Designing a minibinder against a Solitalea ketosteroid isomerase

The target is a ketosteroid isomerase from Solitalea, or possibly one domain of it. The site is a stretch of beta strands, bordered by a helix and loops. All structures and binding effects described here are computed, and however plausible, none has been measured.

Target sequence: MSTASNKEIVNKVNALFAEGDTQTFLDYCSDNVKWGMVGSLALEGKEAIRKEMKSDEYPEPPHIVPNHVIADGDMVMSDGTLSMKKKDGTITNMAYCDVYQFADGKIVELTTYMVTLK

Starting binder, 86 residues: SRPLAEYQAAMQEFIAGGGNEVTPAQRKKIKKASKPAFKELRAKYKDKKLDKYMDEHLKNLGKPQQLIYYFLATMQRARKKEREAQ

This is the structural model for those sequences.
Amino acid sequence: MSTASNKEIVNKVNALFAEGDTQTFLDYCSDNVKWGMVGSLALEGKEAIRKEMKSDEYPEPPHIVPNHVIADGDMVMSDGTLSMKKKDGTITNMAYCDVYQFADGKIVELTTYMVTLK
Amino acid sequence: SRPLAEYQAAMQEFIAGGGNEVTPAQRKKIKKASKPAFKELRAKYKDKKLDKYMDEHLKNLGKPQQLIYYFLATMQRARKKEREAQ
């Protein structure tokens, strides 16, 4: 039950990222949520995440296509491909793997591994 | 749908293989998989923005960066239209 609910939340969150719905994503997060983008930056708390998700450089939400979503207990992994487009039309394609840690139906930690595709 | 799943699988295989060069064989495989999937999407949703993404995908079969971008745009838009139809 908890595993199935966590998986459904991640499926919803993937759609929320694609729609640019930052507030609804944050509503699934704990107040002290951490988001670590390995090798890049680490964000702590909803306000830091909200600021990072708001960007003048990337005016449109990303195009995201999940490939797998796999859940085991309070952990969910989601991999896929995403694309971001700058104001000047520059495209960056990336393969990602997101690792979600849940507690009591809330996301308490998100760890992202991302590789830029040429 | 089966045609859409096969198109997605072909693109995911290309991406998993590096996604940095479209060989003639990959171009042919992706184009072959796209035809029945795109026919289905055009008929089912009749969405001009989705159609434009599919057209751009087909124009860029030899350009890996644009090919992937329009694949993702196509799939994301199609999934959005499917959610709206439910």

The target's strands present H63 through N67, T81 through K85, I91 and N93, and its helix adds A15, A18 and E19. The starting binder meets them mainly with its fourth helix. Every replacement is made in the binder, on the working design, which is the highest ranked up to that point.

1. What does R79W, in the fourth helix, do? It is predicted to weaken binding. The arginine only grazes the target's V65 and P66, and with tryptophan the complex cannot be modelled reliably. A broad, rigid ring may fit this spot less well than a flexible chain.

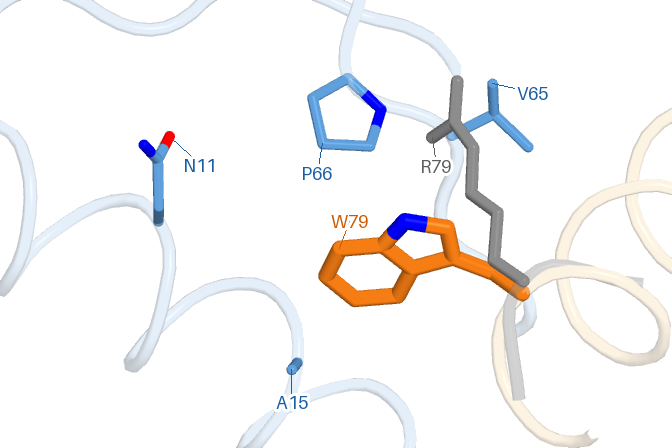
R79W overlaid on the earlier pose near target N11, A15, V65 and P66, with the old side chain gray, the new one orange and target residues blue. Only one of the repeated predictions is pictured each time, with dashes for its possible hydrogen bonds; only those that persist from model to model count as bonds in the text.

2. How does Q65E, in the same helix, fare? The design ranks lower. The binder's Q65 hydrogen-bonds to the target's N93 through its backbone, which glutamate could also do, yet the variant's placement is uncertain. That contact does not explain the loss.

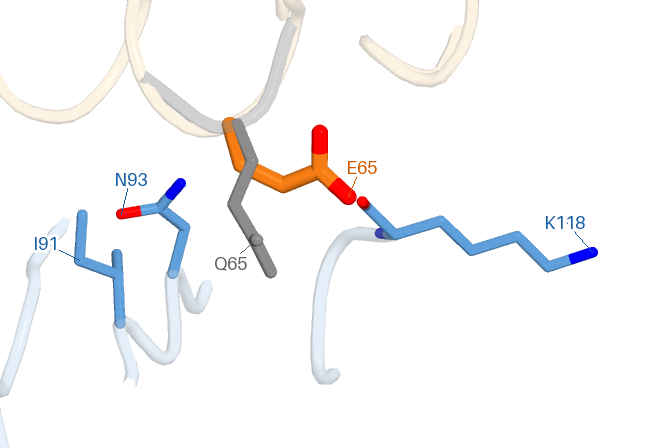
Q65E overlaid on the earlier pose, with target I91, N93 and K118.

3. What follows from combining R27E, in the second helix, with F71Y and Q76N, in the fourth? Together they are predicted to strengthen binding, and this becomes the working design. Binder position 27 stays clear of the target, while Y71 now brushes the target's V65. The shorter N76 stays against the target's H63, gives up A18, and trades a hydrogen bond with the backbone of P62 for one with that of I64. This design alone cannot apportion the credit.

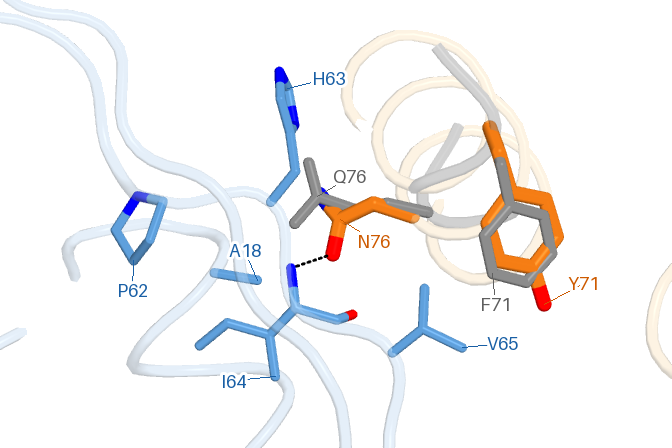
Q76N and F71Y, with target A18, P62, H63, I64 and V65.

4. Does H57F, in the third helix, make a difference? It is predicted to boost binding and is carried forward. Neither side chain holds a lasting contact with the target, but the binder's Q65 now rests against the target's I91 and hydrogen-bonds to its backbone. The effect is presumably indirect, perhaps through better packing within the binder.

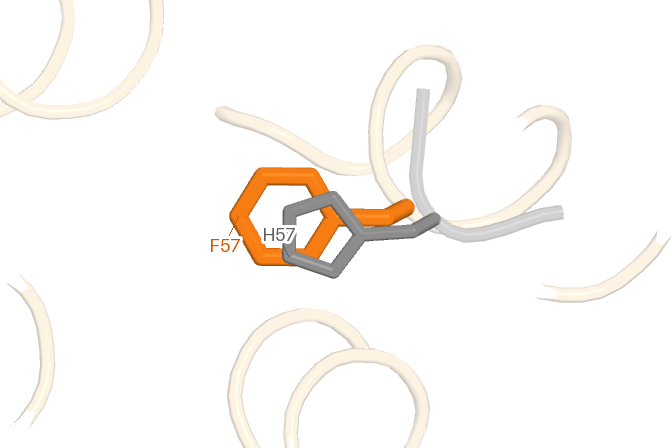
H57F, with no target residue near enough to be drawn.

5. What happens with Y71V, L72E and A73T together? The design ranks far lower, and its docking is uncertain. The binder's L72 had nestled among the target's V65, T81, L82 and S83, with A73 against H63. Burying a charge at 72 could be costly, as could two beta-branched residues in a helix, but these effects cannot be separated.

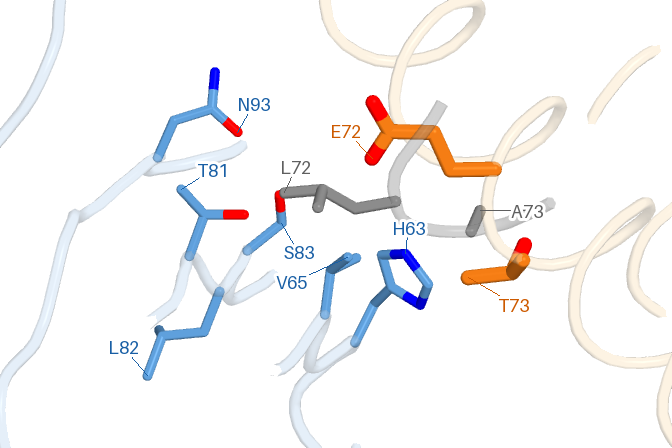
L72E and A73T, with target H63, V65, T81, L82, S83 and N93.

6. How about I68H, L72M and R83F? The combination is predicted to diminish binding sharply, leaving no dependable model of the complex. It alters the binder's I68, which lies against the target's N93, along with the central L72 and the R83 that forms a salt bridge with the target's E19. Phenylalanine cannot form that bridge, though any of the replacements may contribute.

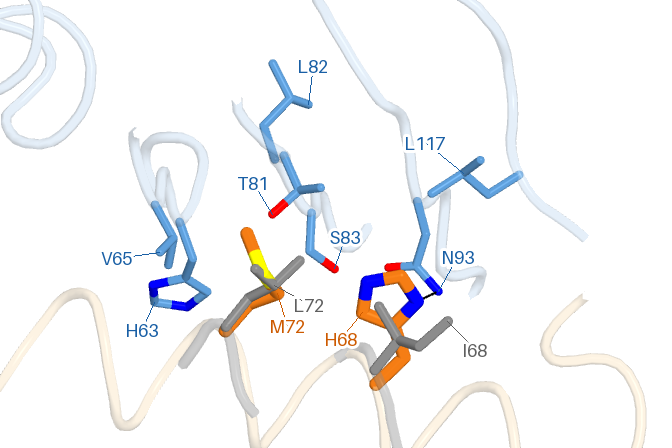
L72M and I68H, with target H63, V65, T81, L82, S83, N93 and L117.

7. What is the effect of Y69L, in the fourth helix? It is predicted to weaken binding greatly. The tyrosine hydrogen-bonds to the target's H63 and lies against H63, S83, K85 and I91. Leucine has neither the hydroxyl nor the broad ring, which probably explains why the variant finds no clear placement.

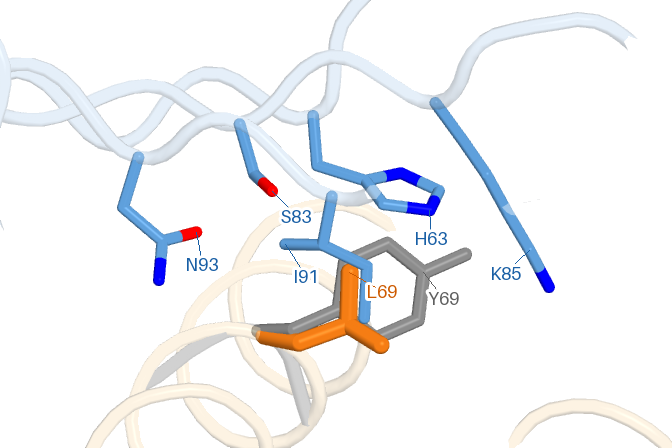
Y69L overlaid on the earlier pose, with target H63, S83, K85, I91 and N93.

8. Where do N20R, in a loop, and L72M and N76Y leave the design? It ranks much lower, with an unreliable bound structure. The binder's N20 had no persistent contact, but N76 hydrogen-bonded to the target's H63 and the backbone of I64. Tyrosine may be too large there, although methionine also changes the close fit at binder position 72, so the cause stays open.

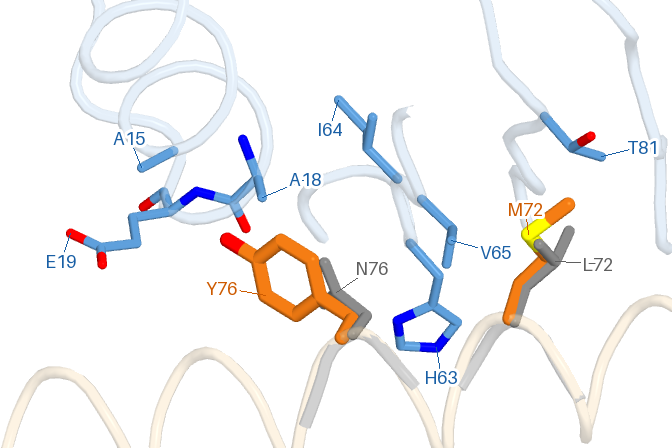
N76Y and L72M overlaid on the earlier pose, with target A15, A18, E19, H63, I64, V65 and T81.

9. What comes of I68L, Y69N and A73T? A large drop in binding is predicted, and the binder's position becomes doubtful. The original residues cover the target's N93, H63 and their neighbors. Losing the binder's Y69 could be enough, given the result with Y69L, but the other replacements are not tested alone.

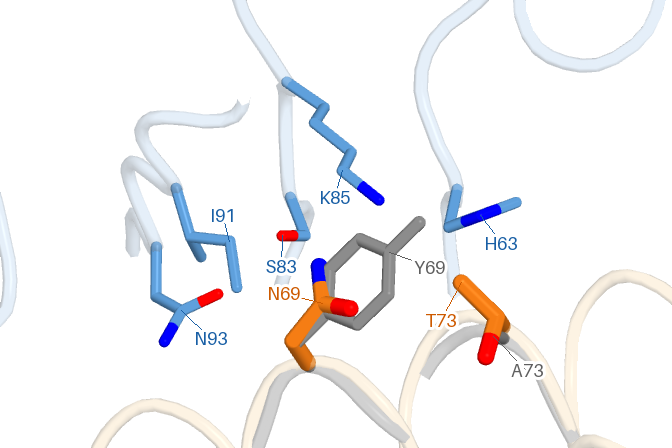
Y69N and A73T overlaid on the earlier pose, with target H63, S83, K85, I91 and N93.

10. Does Q8N, in the first helix, matter? It is predicted to diminish binding markedly. The glutamine just reaches the target's V65 and P66, whereas the shorter asparagine keeps no regular contact. Reach may count, as may asparagine's lower helix propensity, but so faint a contact hardly explains the size of the loss.

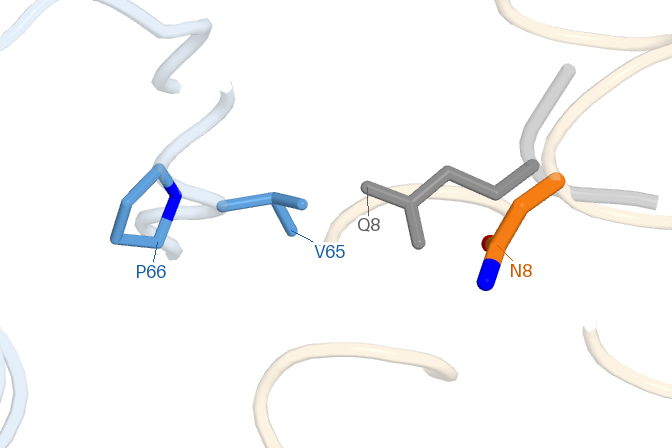
Q8N, with target V65 and P66.

11. What does R83S, late in the fourth helix, bring? The design ranks far lower. Arginine leans on the target's A15 and pairs with E19, and serine does neither. The binder's N76 also loses its hydrogen bond to the target's H63, and R79 leaves P66, suggesting that the salt bridge steadies this end of the helix.

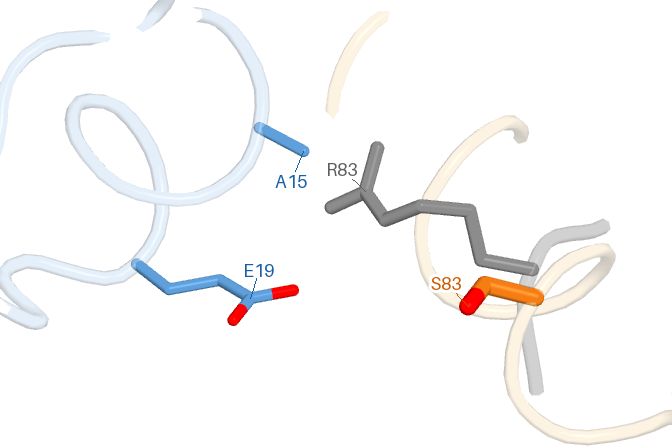
R83S, with target A15 and E19.

12. How does R79L compare? Binding is predicted to weaken substantially. In the working design this arginine rests against the target's P66, while the leucine variant has no trustworthy docked arrangement. Since tryptophan also ranks lower, the position seems to prefer a long, flexible, charged side chain to a hydrophobic one.

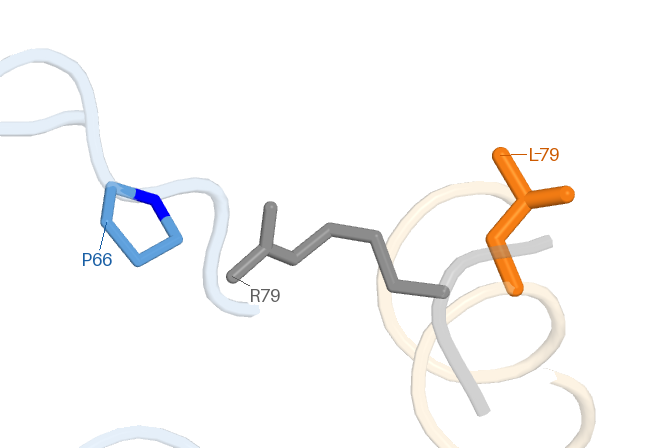
R79L overlaid on the earlier pose, with target P66.

13. What about I15L, in the first helix? This design ranks lower. Both isomers make only glancing contact with the target's T81 and L117, so the contacts offer no explanation. Their different branching might affect how the binder's helices fit together.

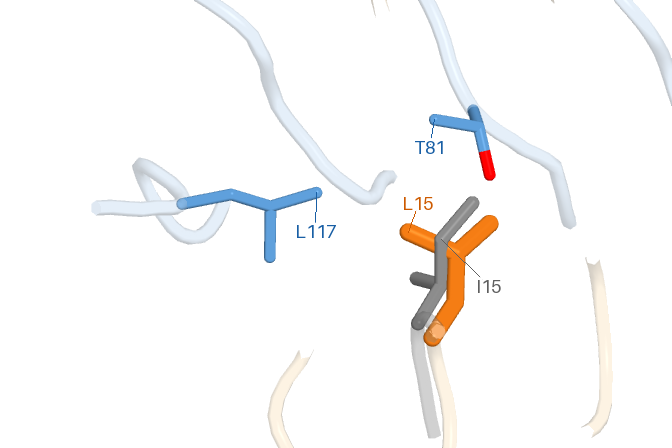
I15L, with target T81 and L117.

14. What results from A73K, in the fourth helix? It is predicted to weaken binding considerably. Lysine still touches the target's H63, but the binder's Y69 and N76 both lose their hydrogen bonds to that histidine, and Y69 leaves the target's S83. New contacts from the binder's Q8, Q12 and I15 do not compensate. The longer side chain probably disturbs the arrangement around H63.

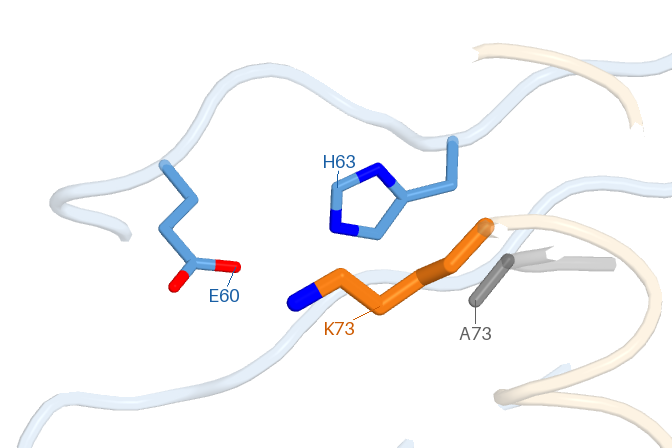
A73K, with target E60 and H63.

15. How does the design respond to Q65W? It ranks far lower and cannot be placed with any certainty. Besides its backbone bond to the target's N93, the glutamine here touches I91 and hydrogen-bonds to that residue's backbone. Tryptophan may be too bulky for this edge of the site.

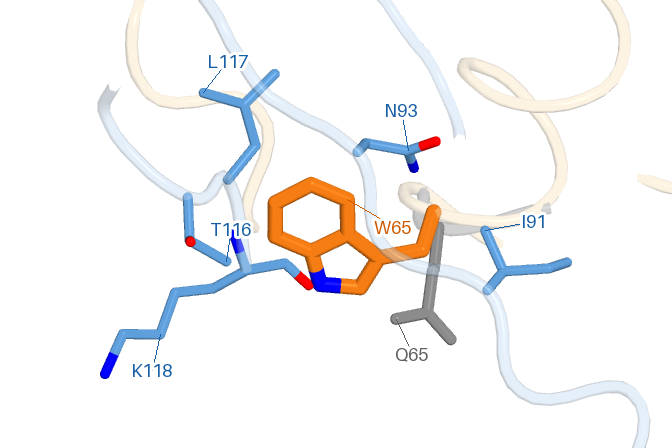
Q65W overlaid on the earlier pose, with target I91, N93, T116, L117 and K118.

16. What do Q65S, L72I and R83M do together? They are predicted to diminish binding steeply, and the modelled complex is unreliable. The binder residues facing the target's I91, V65 and E19 all change at once. Removing the salt bridge is a plausible cause, in line with R83S, but serine and isoleucine cannot be judged individually.

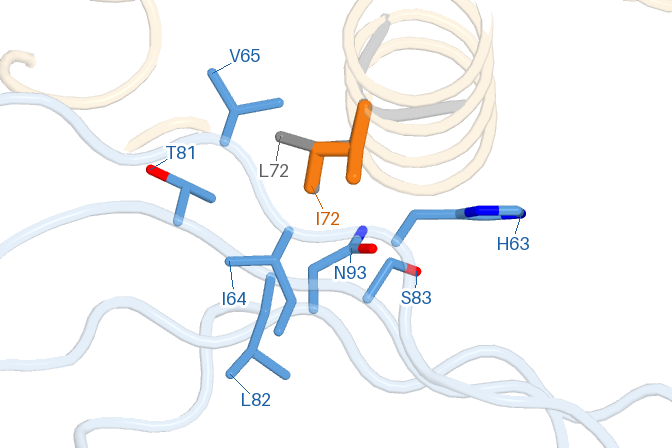
L72I overlaid on the earlier pose, with target H63, I64, V65, T81, L82, S83 and N93.

17. What happens with L72N, midway along the fourth helix? It is predicted to strengthen binding greatly and joins the working design. Asparagine keeps leucine's contacts with the target's V65, T81, L82 and S83, and adds hydrogen bonds to T81, S83 and the backbone of L82. A compact, neutral amide apparently satisfies polar groups that leucine only covers. The binder's Q8, Q12 and I15 also gain contacts with the target's P66, N67 and L117, respectively.

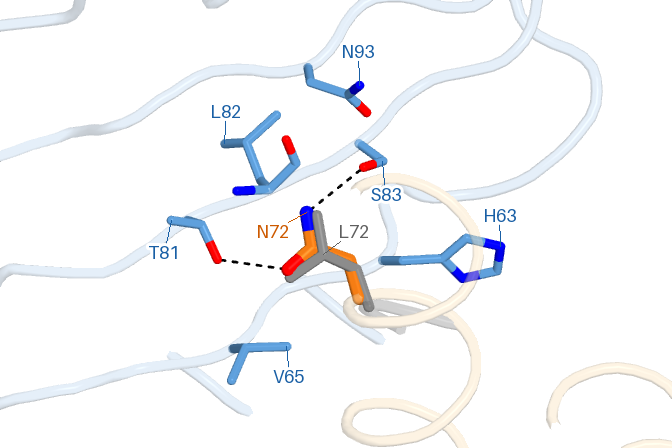
L72N, with target H63, V65, T81, L82, S83 and N93.

18. What if N76Q restores the original glutamine? The design ranks lower. Glutamine regains the target's A18 and the backbone of P62 but drops the bond to the backbone of I64. The binder's Q12 and R79 gain hydrogen bonds, yet N72 loses its bond to the target's L82 backbone and its close fit against S83, and I68 leaves L117. The shorter amide seems to seat the helix better.

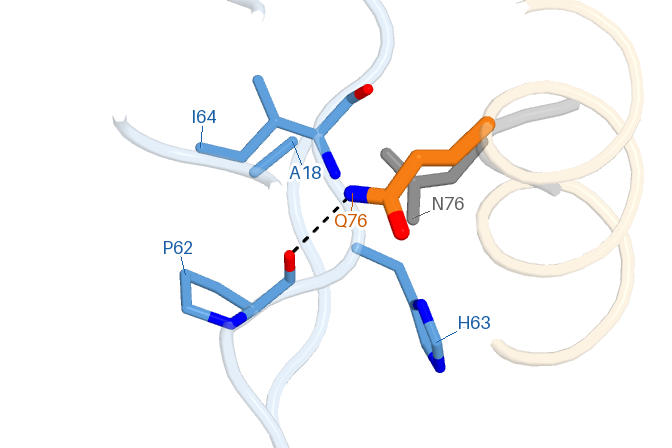
N76Q, with target A18, P62, H63 and I64.

19. How does Q65D fare? Predicted binding is essentially unchanged, so the working design keeps glutamine. Aspartate preserves the backbone hydrogen bond to the target's N93 and touches I91. Negative charge is therefore tolerated here, and glutamate's earlier loss may reflect its length or the different design it was made in.

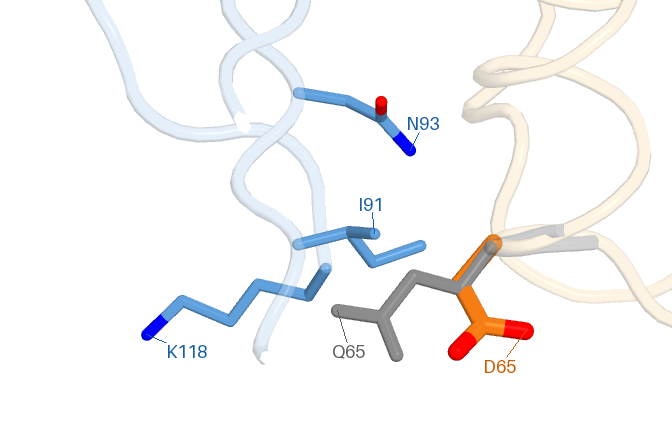
Q65D, with target I91, N93 and K118.

The best design overall is design 17, which carries R27E, H57F, F71Y, L72N and Q76N. It ranks far higher than the start, and its interface is predicted with confidence.

Final sequence: SRPLAEYQAAMQEFIAGGGNEVTPAQEKKIKKASKPAFKELRAKYKDKKLDKYMDEFLKNLGKPQQLIYYYNATMNRARKKEREAQ

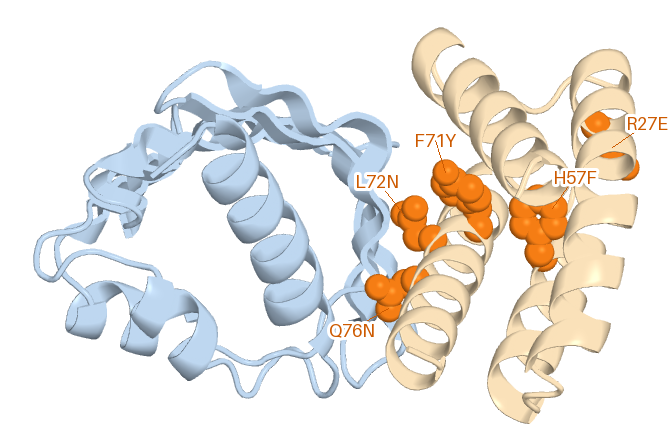
The final complex, with the target pale blue, the binder pale orange and side chains that differ from the start as orange spheres.

Against this target, the predictions favor a helix laid along the strands, with compact, neutral amides at its center. Asparagine at binder position 72 bonds to the target's T81, S83 and L82 backbone, and asparagine at 76 bonds to H63 and the I64 backbone. Around the target's H63, they also favor tyrosine at binder position 69 and a small alanine at 73. Arginine is preferred at 83, to pair with the target's E19, and at 79, beside P66.

At the edges, the binder's Q8 reaches the target's P66 and N67, I15 and I68 meet L117, and position 65 accepts glutamine or aspartate. The binder's F57 appears to help from outside the interface. The predictions argue against tryptophan at binder position 65, lysine at 73, glutamine at 76, hydrophobic replacements at 79, leucine at 15, a shortened side chain at 8, and removal of Y69 or R83. Extra peripheral contacts do not appear to repay the loss of central hydrogen bonds.